User: The target is an Acetobacteraceae acetyltransferase. Its site mixes greasy strand residues with acidic, hydroxyl and histidine side chains. How does a binder cover the grease without leaving polar groups unpaired?

Target sequence: MTDAEILGAQAPKHAVIYRDGDAVGMLLPITTSVWEVHCGAASAMRGKAALAAFRRLLSEFWFDHPEVQELIGVMKSEHLCARYNAARLGFERVNTSPIAWPDGTVRETADYRMKRP

Starting minibinder, 71 residues: MEKNESSSFFKKWLSSLSPERRKEIKRELKELIKKYGFKNAEEYLEYLKKSGDYIPFYYATIQIVTQVFEE

Structure prediction before any mutation:
Amino acid sequence: MTDAEILGAQAPKHAVIYRDGDAVGMLLPITTSVWEVHCGAASAMRGKAALAAFRRLLSEFWFDHPEVQELIGVMKSEHLCARYNAARLGFERVNTSPIAWPDGTVRETADYRMKRP
Amino acid sequence: MEKNESSSFFKKWLSSLSPERRKEIKRELKELIKKYGFKNAEEYLEYLKKSGDYIPFYYATIQIVTQVFEE
Repeated sequence: MTDAEILGAQAPKHAVIYRDGDAVGMLLPITTSVWEVHCGAASAMRGKAALAAFRRLLSEFWFDHPEVQELIGVMKSEHLCARYNAARLGFERVNTSPIAWPDGTVRETADYRMKRP
Repeated sequence: MEKNESSSFFKKWLSSLSPERRKEIKRELKELIKKYGFKNAEEYLEYLKKSGDYIPFYYATIQIVTQVFEE
């Protein structure tokens, strides 16, 4: 599967992409020190394997970008696996709001935050 | 609930930062906007909204840029 198929949309300009098997992390600067993160994995990837892959990608990101102090993650509230992984990675859910998604539907969306460890 | 809580969160987040950190965030954002080739925050927001109104990848960015320059 392509990165775009895994993420559910084409990665924006200036995005930094990390991949580990069929797990994809897309990180996008908001500012030099605050970045936005989006993750996905192919449906065949199991919870433990996906979580381990995301841990590796995140660890690599923190090493590569010592200037970054905070990550903000945005995901659909209905994506329970994504929310589970965010919590296990150390993100805290900080907001929920309805957002229009690329398929034209309005979906409840959860915002997560993580400070640099 | 509508977008009010989302806007409130990013506004609250920004307000919870020290004055020094808020100034640093604003400076970093101004520098990034210029690095990306936009003349100002308004031009950058126009680009982001055209690209990301229905794409979640820019949602947090749009909120933060809006709050930083709402002054």

Model: Every structure and binding effect here is inferred by computation, not observed. The binder's first helix lays F9, F10 and W13 against target V94, I72 and V34. Its second hydrogen-bonds to target T31–S33 through R21 and E28, while its fourth covers a patch including target M26, L28 and I30. Each mutant is compared with the incumbent, the best design so far. Residues are the binder's unless marked as the target's.

User: Do F9M, R21K, E28N and Y47R tend to improve or spoil binding?

Model: They are predicted to spoil it badly. No reliable complex emerges, so the new contacts are unknown. Shortening R21 and E28 may disrupt their hydrogen bonds, and F9M removes a ring from target V94 and N95, but no single change can be blamed.

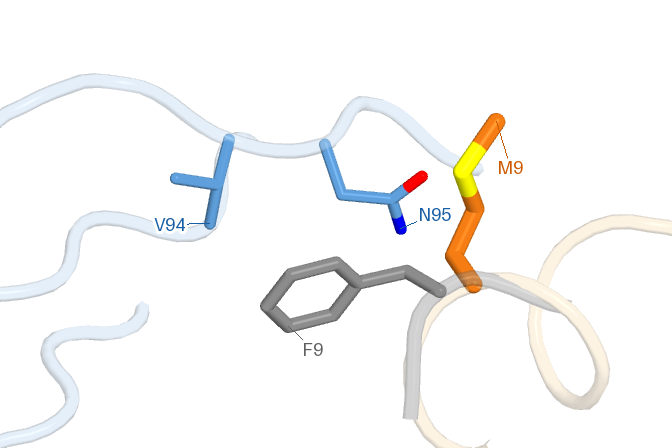
F9M beside target V94 and N95, laid onto the earlier pose, with the old side chain gray, the new orange and target residues blue. In every panel, a dashed line is a polar contact in that particular model; the text goes by what most predictions agree on, which may be fewer bonds.

User: Do N4V, L17K, I25L and I55L represent an improvement?

Model: Yes, a predicted improvement, and this mutant becomes the incumbent. Loop residue L17 had no lasting contact, whereas K17 forms a salt bridge with target E70, despite the like charge of target R113 nearby. That pairing may help, though it is not isolated. V4 stays free, L25 grazes target T31, S33 and V34 as isoleucine did, and L55 gives up packing with target P102.

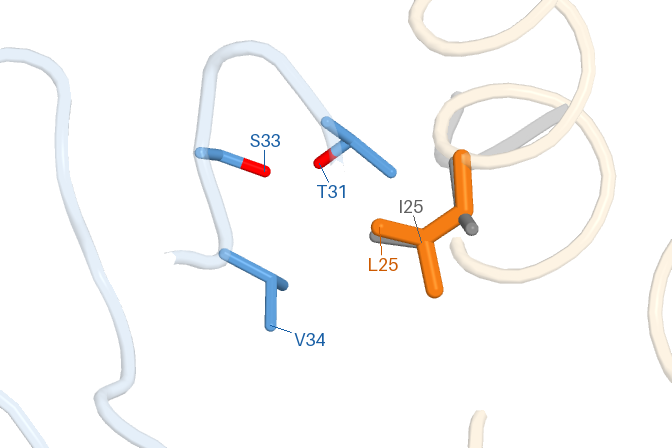
I25L near target T31, S33 and V34.

User: Does the mutant with W13H, Y54Q and Y58S retain less affinity than the incumbent?

Model: Yes, less is predicted. H13 loses tryptophan's packing with target V34 and E70 and its hydrogen bond to the latter. Q54 leaves target Q10, and S58 only brushes target P12 and L28, which tyrosine covered. Smaller polar side chains probably bury too little surface.

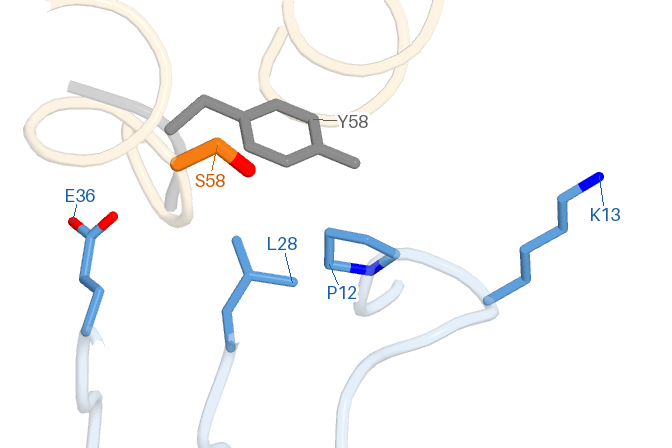
Y58S with target P12, K13, L28 and E36.

User: Is the binder worse after E5D, Y47F and P56H?

Model: No, modelled binding is about the same, so the incumbent stays. H56 keeps proline's contact with target W101 and adds target P102. F47 loses a faint touch on target K13, D5 gains only glancing contacts, and Y54 leaves target Q10. These small differences may cancel.

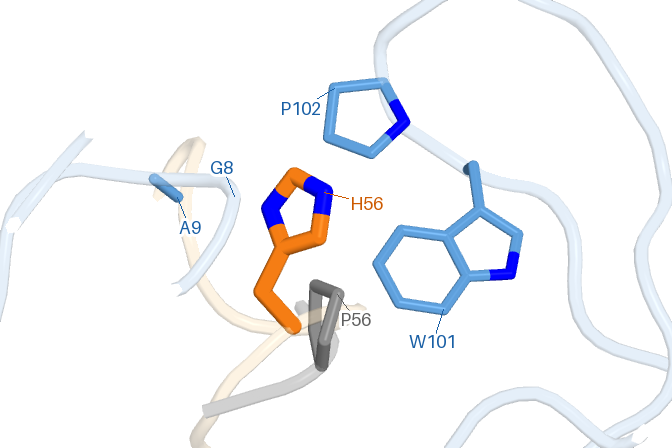
P56H with target G8, A9, W101 and P102.

User: If we introduced S6K, K17I, R21P and P56A, should we expect improvement?

Model: No, expect a decline. I17 cannot pair with target E70, and P21 loses arginine's hydrogen bond to target S33 while putting proline in a helix. A56 still meets target W101 and K6 stays free. The binder repositions, plausibly because those polar links are gone.

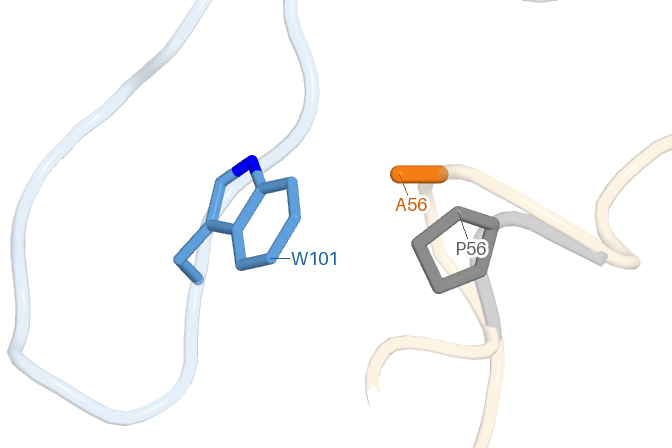
P56A beside target W101.

User: Do E2V, E28V and A60P tend to help or hurt?

Model: They hurt predicted binding severely. Valine cannot replace E28's hydrogen bonds to target T31 and S33. P60 extends alanine's contact with target E36 to target I72 and V74, but lacks a backbone NH and may strain the fourth helix. V2 merely grazes target V106, and W13 loses its hold.

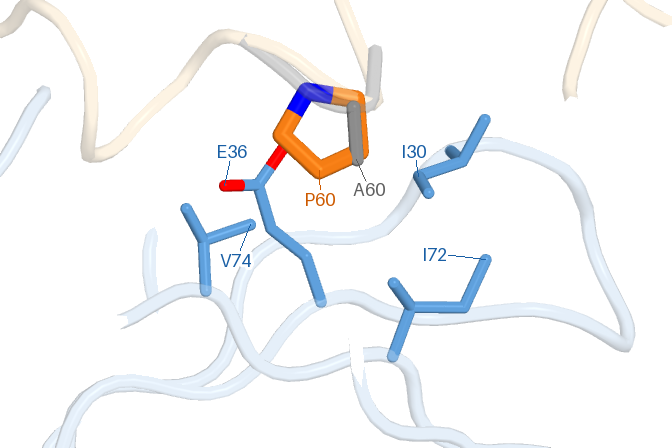
A60P with target I30, E36, I72 and V74.

User: Are R21S, E28D, L29H and G52V an improvement?

Model: No, a large predicted regression. S21 loses target S33, and the shorter D28 bonds to target T32 instead of target T31 and S33. H29 gains a hydrogen bond to the backbone of target I30, while V52 drifts from target P102. The binder shifts, and both W13 and K17 release target E70. Keeping the charge at 28 does not rescue this combination.

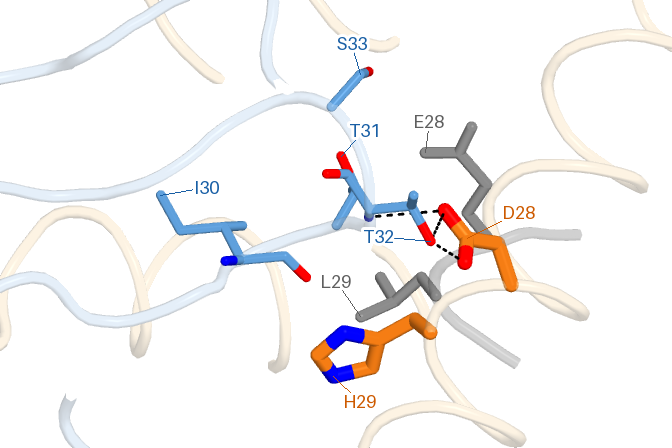
E28D and L29H beside target I30, T31, T32 and S33.

User: Does a mutant carrying F9M, L25K, E28Q and Y59W retain less affinity?

Model: Yes, far less in the prediction. M9 still reaches target V94, and W59 keeps tyrosine's contact with target I99. The second helix loosens, however: K25 loses touch, Q28 makes none of glutamate's hydrogen bonds, and R21 releases target S33 as the binder moves. Those hydroxyls may prefer a charged acceptor to an amide.

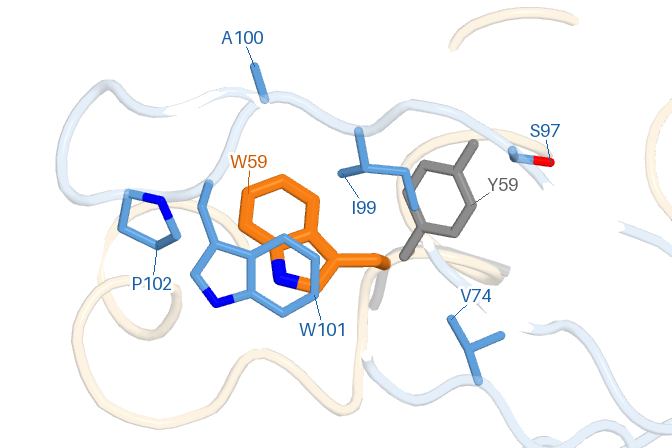
Y59W with target V74, S97, I99, A100, W101 and P102.

User: Is it a worse binder after E5L, L25F and Y36P?

Model: Yes, it is predicted to bind much worse. F25 presses more closely on target T31, yet E28 loses its bonds to target T31 and S33, perhaps through crowding. P36 keeps contact with target H14 and adds a backbone bond to target K13, but proline may distort the second helix. L5 stays unengaged.

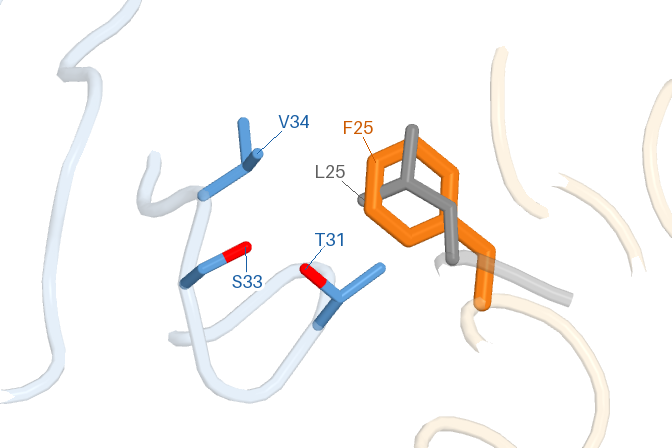
L25F near target T31, S33 and V34.

User: With L25N, L32Y and G52Q, should we expect improvement?

Model: No, expect a steep decline. N25 settles against target T31, Y32 adds target T32 to leucine's contacts with target P29 and T31, and Q52 makes no lasting contact. Meanwhile, the hydrogen bonds from R21 to target S33 and from E28 to target T31 vanish. The added packing may disturb that polar network.

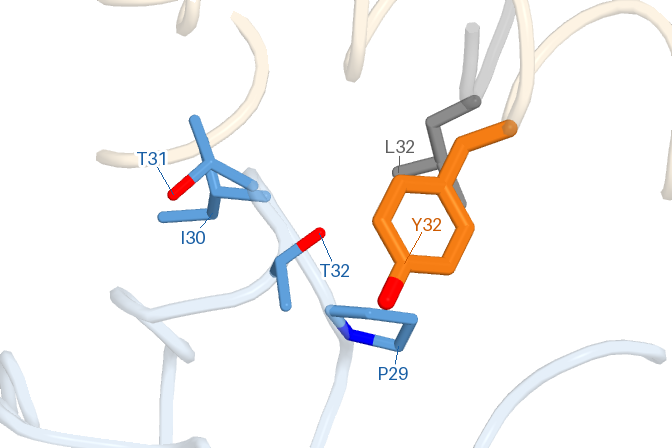
L32Y with target P29, I30, T31 and T32.

User: Do S6A, L25A, F57L and Y59M tend to improve or spoil binding?

Model: They spoil it greatly, by prediction. F57 lay against target A9, P12, M26 and H38, and Y59 against target I99. Several hydrophobic side chains shrink together, but without a trustworthy modelled complex, contacts cannot show which matters.

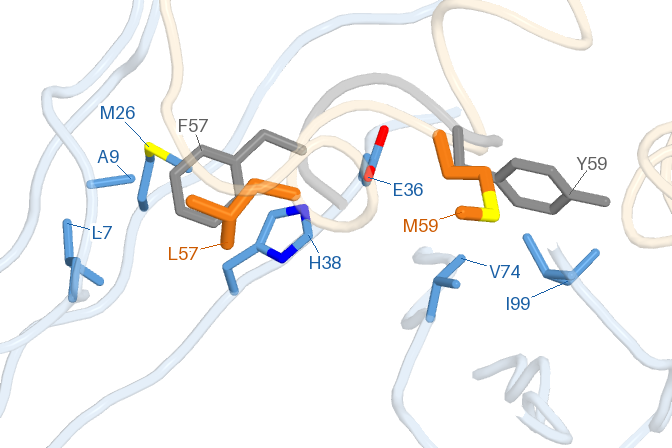
F57L and Y59M with target L7, A9, M26, E36, H38, V74 and I99.

User: Do Y36T, Y54S, Y58H and Y59R represent an improvement?

Model: No, a predicted regression. T36 only skims target H14, S54 leaves target Q10, and H58 keeps target L28 but loses target P12. R59 still meets target I99, bringing a charge to a greasy partner. Reduced hydrophobic coverage is a likely cause.

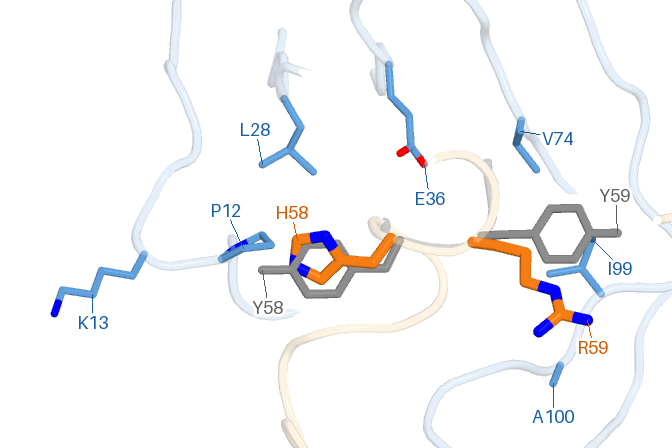
Y59R and Y58H with target P12, K13, L28, E36, V74, I99 and A100.

User: Do L25V, L29I and Y58W leave less affinity than the incumbent has?

Model: No, predicted affinity is about the same, and the incumbent stands. W58 spreads beyond target P12 and L28 to target M26, E36 and H38. V25 nestles against target T31, and I29 remains peripheral. W13 and K17 lose target E70, possibly offsetting the wider coverage.

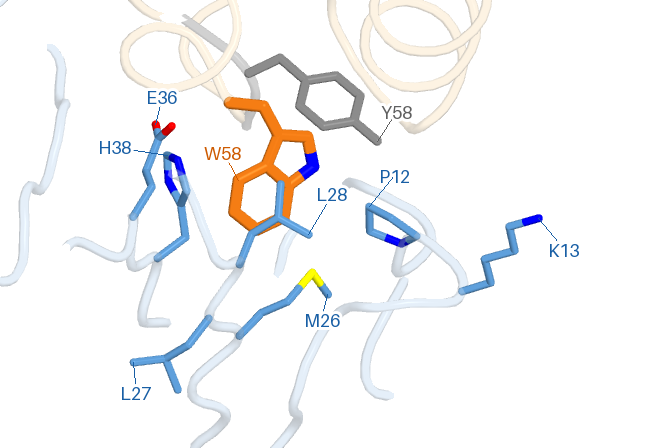
Y58W with target P12, K13, M26, L27, L28, E36 and H38.

User: Is the binder worse after L25V, K30R, Y36N and T61I?

Model: Yes, modelled binding is worse. I61 gains packing with target I30 and keeps the backbone bond to target E36, but lacks the hydroxyl that also bonded to that carboxylate, a plausible cost. V25 meets target T31, N36 retains target H14 and R30 stays free. The binder also shifts, losing K17's salt bridge.

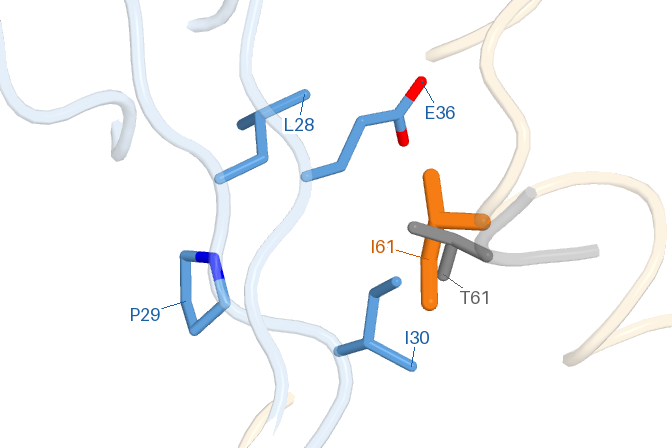
T61I with target L28, P29, I30 and E36.

User: If we introduced E5Y, F57L and Y58V, should we expect improvement?

Model: Yes, improvement is expected, making this the incumbent. L57 keeps target A9, M26 and H38, trades target P12 for target L7 and A11, and adds a backbone hydrogen bond to target H38. V58 covers target P12 and L28 as tyrosine did. Y5 has no lasting contact, although V4 now reaches target A100. Compact aliphatic side chains may seat the fourth helix better. F57L also appeared in a much weaker predicted binder, so its company matters.

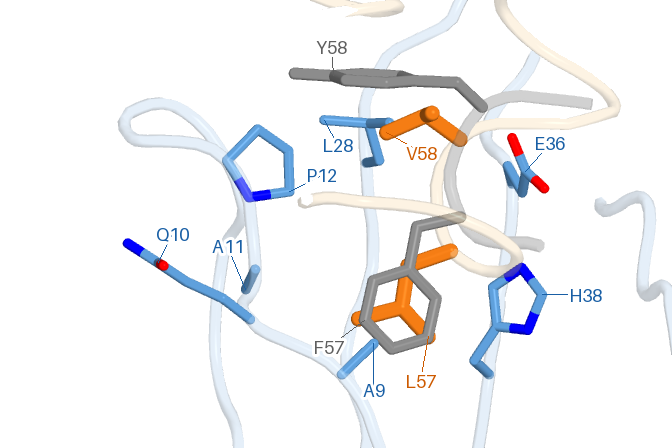
F57L and Y58V with target A9, Q10, A11, P12, L28, E36 and H38.

User: Do V4A, F10M, Y44P and P56Y tend to help or hurt?

Model: Predicted binding suffers badly, and no dependable pose remains to explain why. The changes disturb V4 against target I99 and A100, F10 against target I72, Y44's hydrogen bond to target H14, and P56 against target W101. Proline might also bend the third helix.

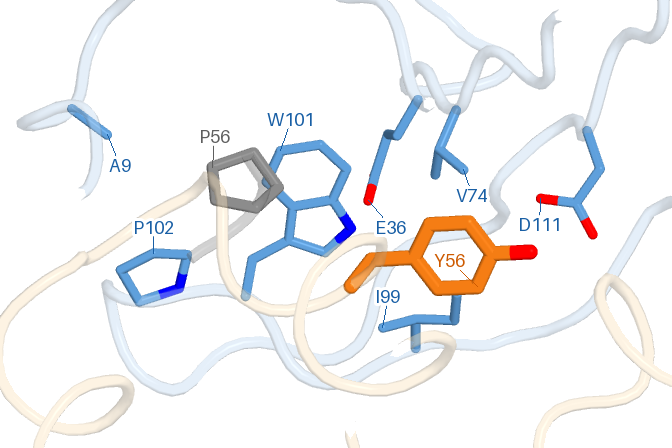
P56Y laid onto the earlier pose, with target A9, E36, V74, I99, W101, P102 and D111.

User: Are K17D, L57F and V58H an improvement?

Model: No, a large predicted regression. D17 loses the salt bridge and shares the charge of target E70. F57 regains target P12 but gives up target L7, A11 and the backbone bond to target H38. H58 loses target L28. Charge reversal and poorer seating could both contribute.

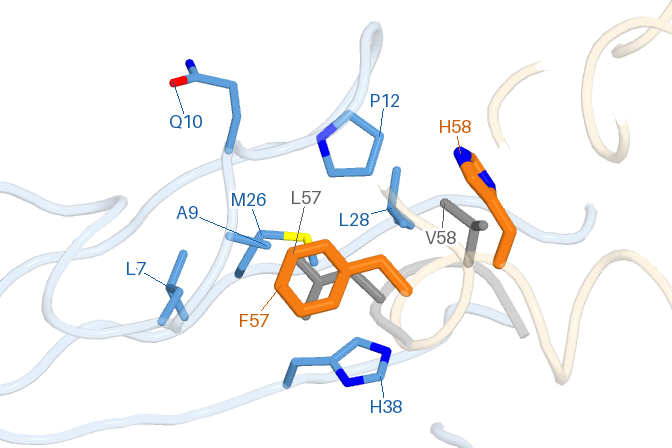
L57F and V58H with target L7, A9, Q10, P12, M26, L28 and H38.

User: Which design is best overall, and what does this target want?

Model: The best carries N4V, E5Y, L17K, I25L, I55L, F57L and Y58V. It is predicted to bind better than the start, with a confidently modelled interface.

Final sequence: MEKVYSSSFFKKWLSSKSPERRKELKRELKELIKKYGFKNAEEYLEYLKKSGDYLPLVYATIQIVTQVFEE

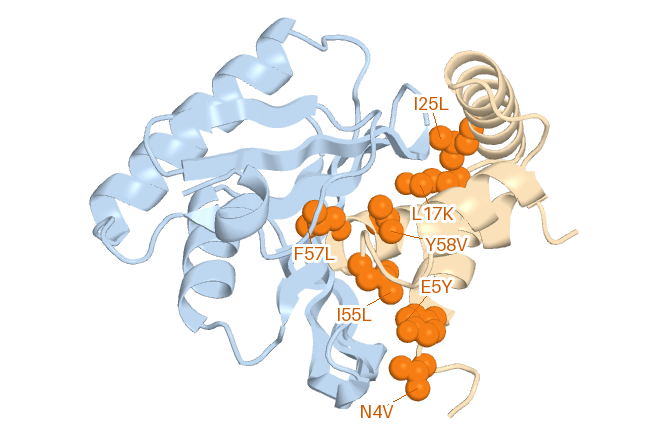
The final complex, with the target pale blue, the binder pale orange and side chains that differ from the start as orange spheres.

Because changes always came in groups, each preference is an inference. The predictions favor compact hydrophobic L57 and V58 over the patch around target M26 and L28, although tryptophan is tolerated at 58. They favor keeping aromatic F9, F10, W13, Y36 and Y59, and medium aliphatic side chains at 25 and 32.

Among polar groups, they favor K17 opposite target E70, R21 and E28 bonding to target T31–S33, and T61's hydroxyl beside target E36. Every mutant replacing E28 is predicted to be far worse. They disfavor new prolines within helices, small polar residues at 58, and extra packing gained at the expense of those hydrogen bonds.